# Nanobody edits against a DUF3024 domain-containing protein

The target is a DUF3024 domain-containing protein from Gammaproteobacteria.

Target sequence: MTVSKLEEMSDRIELAHQRVQKDFQDINPVVGLSRKMRDIGYDVDVIMIDCHSTKRRIILLLHDDSPNTVRYQFAFLDKDPGDQYEDISHQELSEQMLYDWMVSYFSKTNL

Starting nanobody binder, numbered sequentially rather than by an antibody scheme: DVQLQASGGGSVQAGGSLRLSCVASQNISSFVQLGWYRQVPGSQRERVALISKETAYYAGSVEGRFTISRDNAKNSIYLQMNNLKPEDSAVYYCRAPDTGSYWGQGTQVTVSS

This is the structural model for those sequences.
Amino acid sequence: MTVSKLEEMSDRIELAHQRVQKDFQDINPVVGLSRKMRDIGYDVDVIMIDCHSTKRRIILLLHDDSPNTVRYQFAFLDKDPGDQYEDISHQELSEQMLYDWMVSYFSKTNL
Amino acid sequence: DVQLQASGGGSVQAGGSLRLSCVASQNISSFVQLGWYRQVPGSQRERVALISKETAYYAGSVEGRFTISRDNAKNSIYLQMNNLKPEDSAVYYCRAPDTGSYWGQGTQVTVSS
Repeated sequence: MTVSKLEEMSDRIELAHQRVQKDFQDINPVVGLSRKMRDIGYDVDVIMIDCHSTKRRIILLLHDDSPNTVRYQFAFLDKDPGDQYEDISHQELSEQMLYDWMVSYFSKTNL
Repeated sequence: DVQLQASGGGSVQAGGSLRLSCVASQNISSFVQLGWYRQVPGSQRERVALISKETAYYAGSVEGRFTISRDNAKNSIYLQMNNLKPEDSAVYYCRAPDTGSYWGQGTQVTVSS
């Protein structure tokens, strides 16, 4: 059975999320998936990992045209995201890296 | 606000080396990522190096020639540029992607044949 790139990434995020919740009582991010861009003609899935207490969001873009690349941005809930996205190999964006991102970005005291 | 100040640019002949420095106004140990970018007038900025924790990533055009590093004690990141080519001429910027879209002033690197 072939697991989709979206399903693989979702599984890694869920595992990282469970570890963050276990290790940090004050970091409880909410993970969402939006396929709304497809309704207006863009072949992309958007994953949002939201920390409401810090008003921070991690955005991941999985484009159908670039299945082995994830585009991402460290963003804010109360601001429109900029157009400055970074990219990383889908394979390299591991559960451990996602854990490290959540811990580091959602633990910032500069609010 | 996070301020990142790049310096160390200059003129050098092809084959030469330069080391760029970037000093942050805040403790860089709290940043998720730190990167070096470059821009030639009329073009979009290109990421040349990124460091995430202790793992570095490079653009293919500079791999093997450039090395990004950081020194948390000096609140600084560096870009060691070896075997420079004329196509490396650009304004170089440092940025912490997790601090939003802020761009500091860059430092000019000019590589002559």

Every structure and every effect on binding described here is computed, not measured.

## Design 1: p.Ser30Lys, p.Tyr57Lys, p.Asp98Thr, p.Thr99Gln

With these four binder edits, computed binding goes down sharply from the starting nanobody, the first incumbent. The new complex cannot be modelled reliably. Possible causes include losing CDR3 Asp98, which forms a salt bridge with target Lys108, and CDR2 Tyr57, which rests against target Glu92 and Met97.

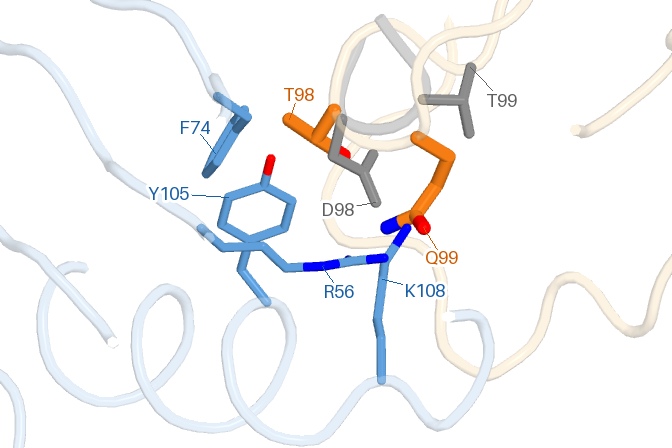
Edits p.Asp98Thr and p.Thr99Gln overlaid on the incumbent pose, with old side chains gray, new ones orange, and target residues, including Phe74 and Lys108, blue. The close-ups each come from a single predicted structure, whose polar contacts are dashed; the text goes by what most predictions agree on, which may be fewer bonds.

## Design 2: p.Gln26Tyr, p.Phe31Asp, p.Val32Glu, p.Lys53Asn

This combination is predicted to be very harmful, and no dependable pose emerges. In the incumbent, CDR1 Val32 sits among target Phe74, Trp101, Ser104 and Tyr105, a largely aromatic patch that probably disfavors a carboxylate. A neutral Asn53 also cannot reproduce the salt bridge from binder Lys53 to target Asp100.

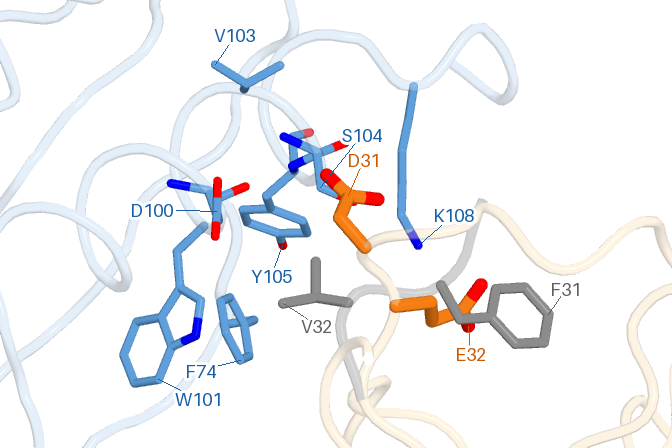
Edits p.Val32Glu and p.Phe31Asp on the incumbent pose, with target Phe74, Trp101 and Tyr105.

## Design 3: p.Ser30Gln, p.Phe31Gln, p.Lys53Tyr, p.Arg95Lys

Computed binding goes far down under these edits, leaving the binder's placement uncertain. Two salt bridges are at stake: binder Lys53 with target Asp100, and CDR3 Arg95 with target Glu86. Tyrosine removes the first positive charge, while lysine keeps the second but changes its geometry.

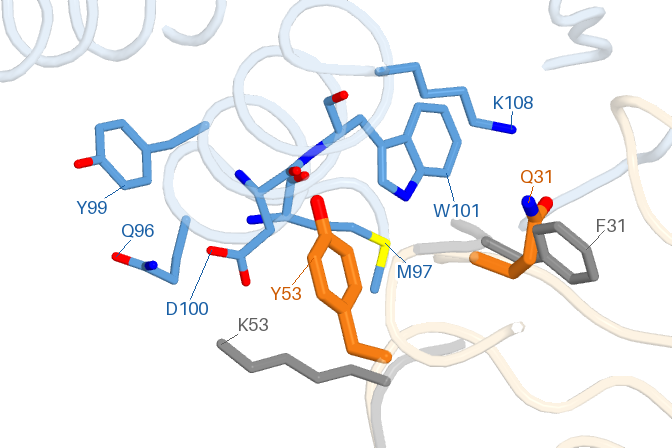
Edits p.Lys53Tyr and p.Phe31Gln on the incumbent pose, with target Asp100, Trp101 and Lys108.

## Design 4: p.Phe31Tyr, p.Val32Leu, p.Tyr57Met, p.Pro97Phe

Together these edits are predicted to be strongly harmful. They enlarge binder Val32, in the aromatic patch, and CDR3 Pro97, beside target Glu86. Crowding is plausible, but there is no trustworthy structure to confirm it.

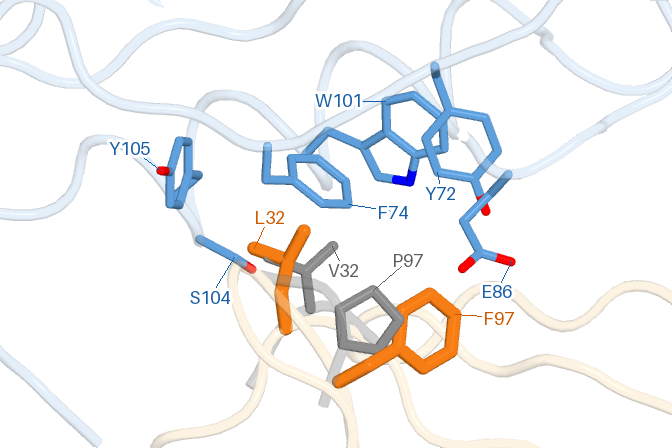
Edits p.Val32Leu and p.Pro97Phe with target Phe74, Glu86 and Trp101.

## Design 5: p.Ser30Ala, p.Phe31Arg, p.Leu50Val, p.Arg95Gln

This set sends computed binding steeply down, with no clear binding mode. Binder Gln95 lacks the charge that pairs with target Glu86, and binder Arg31 may be repelled by target Lys108, which the original phenylalanine grazes.

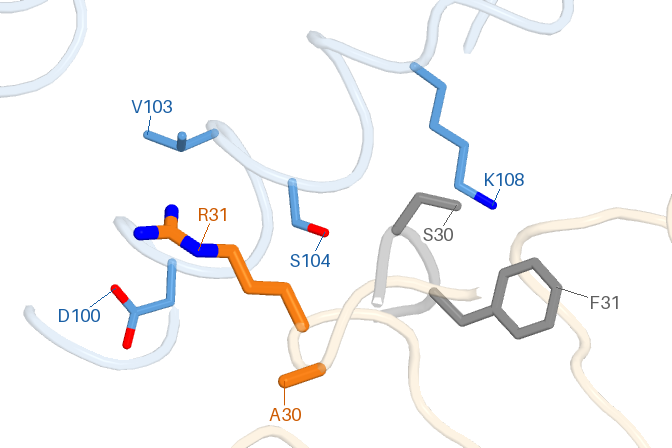
Edits p.Phe31Arg and p.Ser30Ala on the incumbent pose, with target Ser104 and Lys108.

## Design 6: p.Ser52Val

Alone, p.Ser52Val is predicted to be very harmful. CDR2 Ser52 only brushes target Trp101, and the valine design cannot be placed with confidence, so the contacts do not explain the loss.

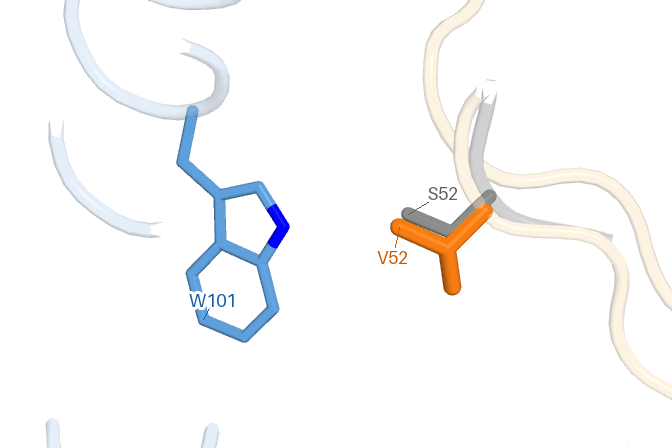
Edit p.Ser52Val on the incumbent pose, with target Trp101.

## Design 7: p.Asp98Thr

With p.Asp98Thr, computed binding goes down sharply and the pose is unresolved. Binder Asp98 lies against target Phe74 and Tyr105 and pairs with Lys108. Neutral, branched threonine may fit this arrangement poorly.

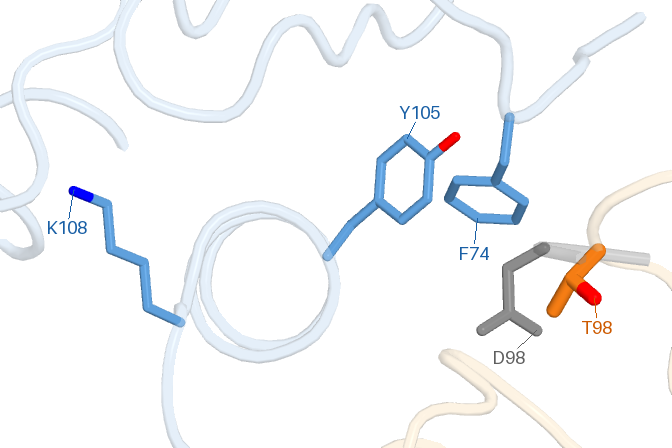
Edit p.Asp98Thr with target Phe74, Tyr105 and Lys108.

## Design 8: p.Ser30Asp, p.Phe31Glu, p.Leu50Gly, p.Tyr57Trp

The four edits are predicted to be highly harmful and yield no convincing complex. They add two acids to CDR1, remove the Leu50 side chain that skims target Tyr72, and enlarge the ring facing target Glu92 and Met97. Their effects cannot be separated.

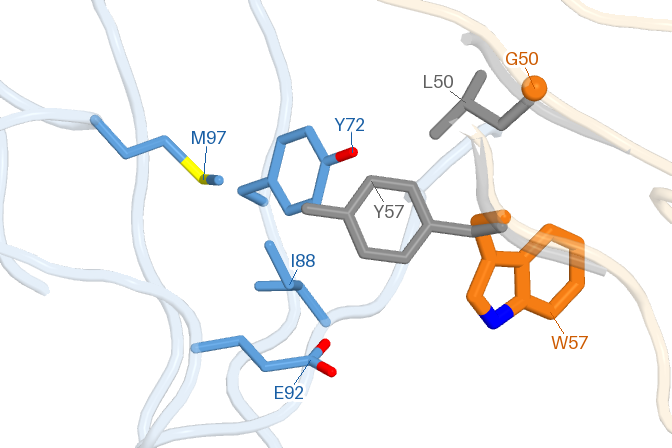
Edits p.Tyr57Trp and p.Leu50Gly on the incumbent pose, with target Tyr72, Glu92 and Met97.

## Design 9: p.Asp98Glu

Computed binding goes far down with p.Asp98Glu, and the geometry is uncertain. Glutamate keeps the charge that pairs with target Lys108 but adds a methylene, suggesting that size or shape matters here.

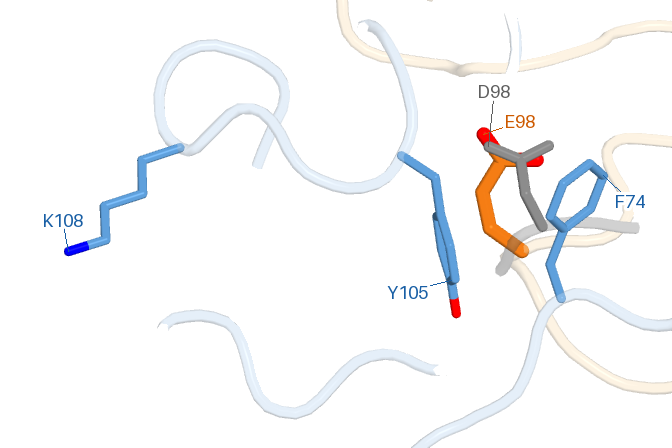
Edit p.Asp98Glu with target Phe74, Tyr105 and Lys108.

## Design 10: p.Ser30Ile, p.Ser52Val, p.Thr55Asn, p.Pro97Leu

This combination is predicted to be helpful and replaces the starting nanobody as the incumbent. In a shifted pose, binder Val52 lies against target Asp100 and Trp101, and binder Asn55 hydrogen bonds to Asp100, whereas Thr55 had no lasting contact. Binder Leu97 keeps proline's contact with target Glu86 and adds Phe74, a suitable hydrophobic partner. Binder Ile30 makes no consistent contact.

Elsewhere, binder Gln33 trades packing against target Tyr72 for a hydrogen bond to Trp101, framework Arg47 gains a salt bridge to target Glu92, and binder Lys53 settles against target Asp100. Binder Val32 loses contact with target Trp101 and Ser104. No single edit can be credited, and the contrast with design 6 suggests that Val52 depends on its companions.

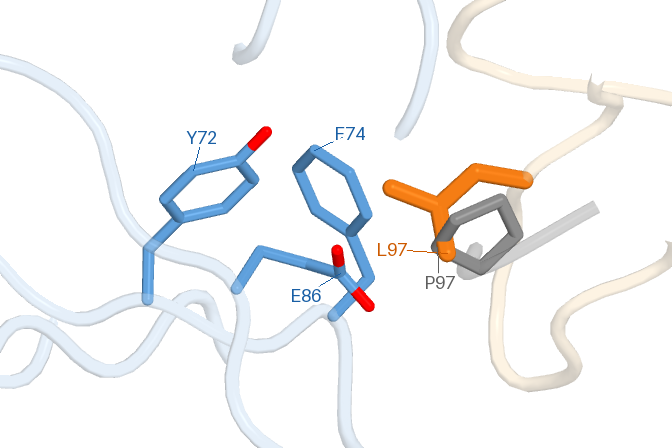
Edit p.Pro97Leu with target Tyr72, Phe74 and Glu86.

## Design 11: p.Tyr57Met

The edit p.Tyr57Met takes computed binding sharply down from the new incumbent. Binder Tyr57 rests against target Met97 and hydrogen bonds to its backbone and to Asp100. Methionine contacts target Tyr72, Ile88 and Met97 in an altered pose, and binder Lys53 leaves target Val103. Hydrophobic packing apparently cannot replace the hydrogen bonds.

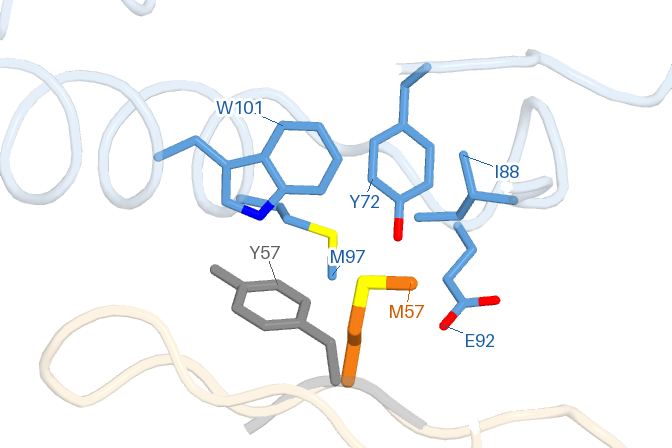
Edit p.Tyr57Met, with the incumbent overlaid on the new pose, beside target Tyr72, Ile88 and Met97.

## Design 12: p.Val52Ser, p.Tyr57Lys, p.Arg95Glu, p.Asp98Ser

These edits are predicted to be severely harmful, with no reliable pose. Reversing the charge at binder position 95 probably turns attraction to target Glu86 into repulsion, and the hydrogen-bonding binder Tyr57 is also removed.

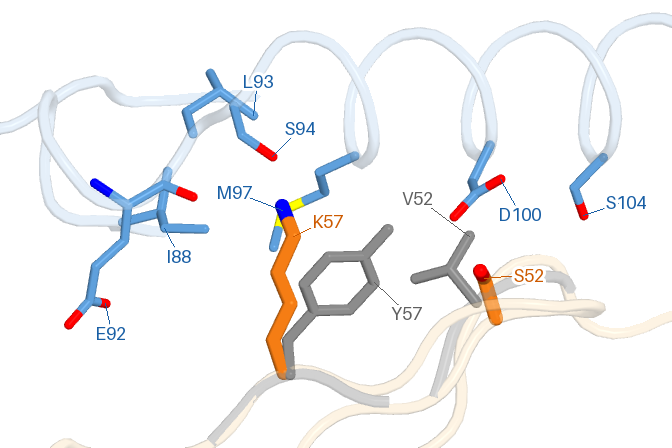
Edits p.Tyr57Lys and p.Val52Ser on the incumbent pose, with target Glu92, Met97 and Asp100.

## Design 13: p.Lys53Ile

After p.Lys53Ile, computed binding goes down steeply and the complex is poorly defined. Binder Lys53 lies along target Asp100, Val103 and Ser104. Shorter, branched isoleucine may fail to span this helical surface, and it offers Asp100 no complementary charge.

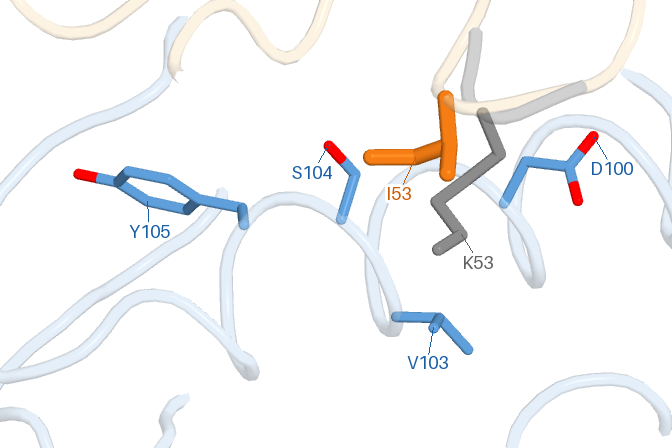
Edit p.Lys53Ile on the incumbent pose, with target Asp100, Val103 and Ser104.

## Design 14: p.Asp98Asn

The edit p.Asp98Asn is predicted to be helpful and is carried into a new incumbent. By this stage binder Asp98 only grazes target Phe74 and has no salt bridge to lose. Asparagine keeps that light contact and adds another with target Leu111. These contacts hardly explain the gain, though a neutral group of similar shape may be easier to desolvate.

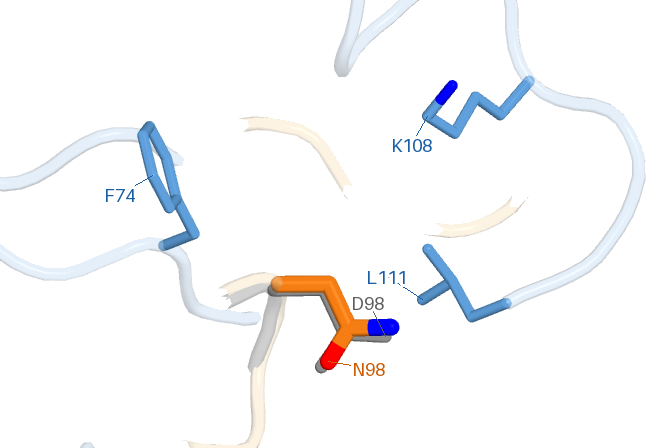
Edit p.Asp98Asn with target Phe74, Lys108 and Leu111.

## Design 15: p.Asn98Arg

Computed binding goes down with p.Asn98Arg. Where asparagine brushes target Phe74 and Leu111, arginine brings a positive charge close to target Arg56, probably causing repulsion. Binder Tyr57 also loses its hydrogen bond to the target Met97 backbone.

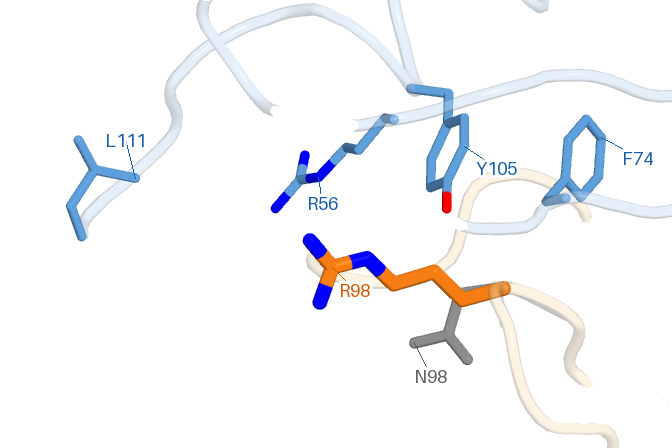
Edit p.Asn98Arg with target Arg56, Phe74 and Leu111.

## Design 16: p.Val52Ser, p.Leu97Arg, p.Asn98Ala, p.Gly100Glu

This set is predicted to be harmful, despite new polar contacts. Binder Arg97 retains leucine's packing partners, forms a salt bridge with target Glu86, and hydrogen bonds to target Tyr72 and the Gln84 backbone. Binder Ser52 hydrogen bonds to target Asp100 but gives up Trp101. Binder Ala98 skims target Phe74, and binder Glu100 has no steady partner.

Binder Val32 and Gln33 regain their original packing, but Gln33 loses its bond to target Trp101, and binder Lys53 leaves target Val103 and Ser104. These losses along the helix may outweigh the gains.

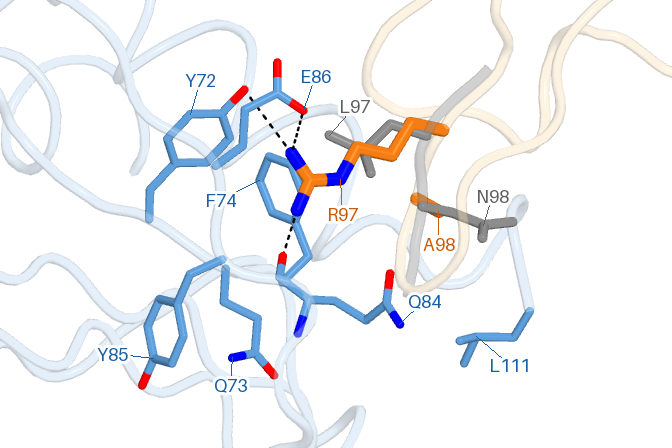
Edits p.Leu97Arg and p.Asn98Ala with target Tyr72, Phe74, Gln84 and Glu86.

## Design 17: p.Phe31Asp, p.Asn55Gln, p.Tyr57Ile, p.Asn98Val

Under these edits computed binding goes far down, and no credible pose is found. Binder Asn55 and Tyr57 both hydrogen bond to target Asp100. Lengthening one and making the other aliphatic plausibly disrupts that network.

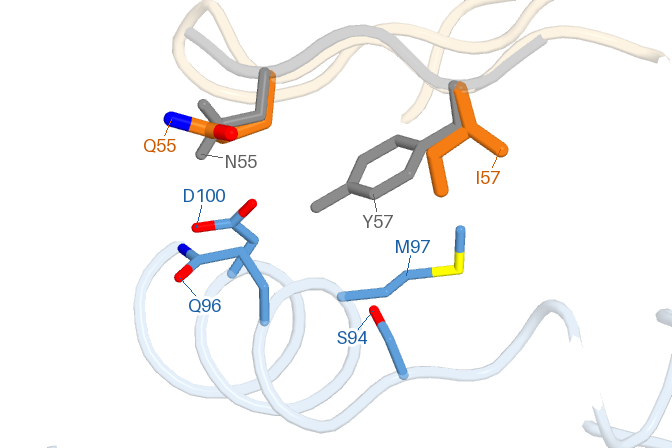
Edits p.Tyr57Ile and p.Asn55Gln on the incumbent pose, with target Met97 and Asp100.

## Design 18: p.Ser29Trp, p.Ile30Glu, p.Val32Phe, p.Arg95Tyr

The combination is predicted to be very harmful and leaves the interface undetermined. Binder Phe32 may be too large for valine's place against target Phe74 and Tyr105, and binder Tyr95 cannot keep the salt bridge to target Glu86.

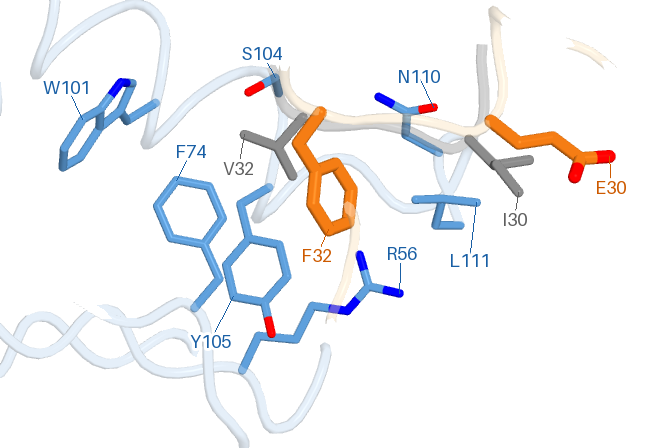
Edits p.Val32Phe and p.Ile30Glu with target Phe74, Tyr105 and Leu111.

## Design 19: p.Val32Ser

With p.Val32Ser, computed binding goes down sharply. Serine still contacts target Phe74 and Tyr105 and adds a backbone hydrogen bond with target Ser104, so the contacts alone do not explain the drop. A small polar side chain may cover the aromatic rings less well than valine.

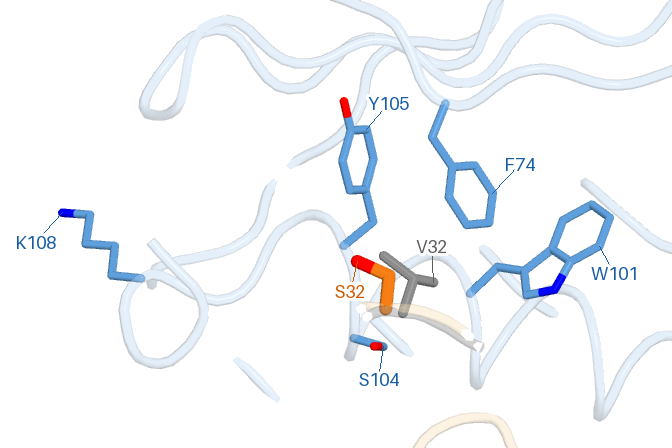
Edit p.Val32Ser with target Phe74, Ser104 and Tyr105.

## Combined edits: p.Ser30Ile, p.Ser52Val, p.Thr55Asn, p.Pro97Leu, p.Asp98Asn

Design 14 is the best overall, with computed binding far above the start and a confidently modelled interface.

Final sequence: DVQLQASGGGSVQAGGSLRLSCVASQNISIFVQLGWYRQVPGSQRERVALIVKENAYYAGSVEGRFTISRDNAKNSIYLQMNNLKPEDSAVYYCRALNTGSYWGQGTQVTVSS

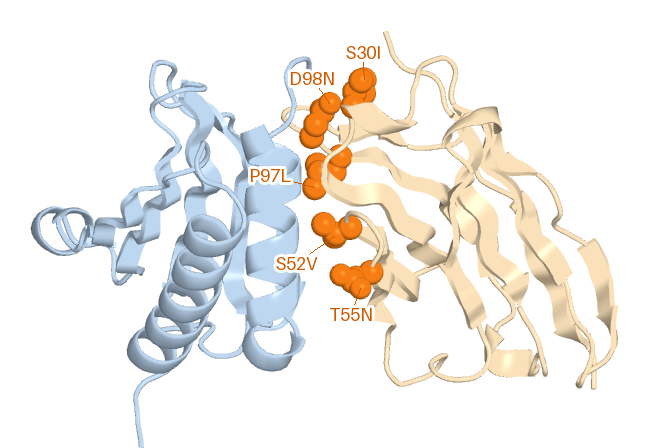
The final complex, with the target pale blue, the binder pale orange and the edited side chains as orange spheres.

Along the target helix, the predictions favor binder Tyr57 hydrogen bonding to target Asp100 and the Met97 backbone, with a long Lys53 lying alongside. Binder Asn55 and Val52 also engage Asp100, although their benefit, like that of Leu97, appears only in combination. At the target's aromatic patch, the favored binder offers aliphatic Val32 and Leu97 to target Phe74, hydrogen bonds from Gln33 to target Tyr72 and Trp101, and packing from Thr99 against target Phe76 and Tyr105. Binder Arg95 and Arg47 pair with target Glu86 and Glu92, respectively.

At binder position 98, the predictions favor aspartate over threonine or glutamate in the starting pose, and asparagine in the shifted one. They disfavor arginine there, serine at 32, isoleucine at 53 and methionine at 57. Bulkier residues at 32 and replacements of Arg95 also look best avoided, though that evidence comes only from combined edits.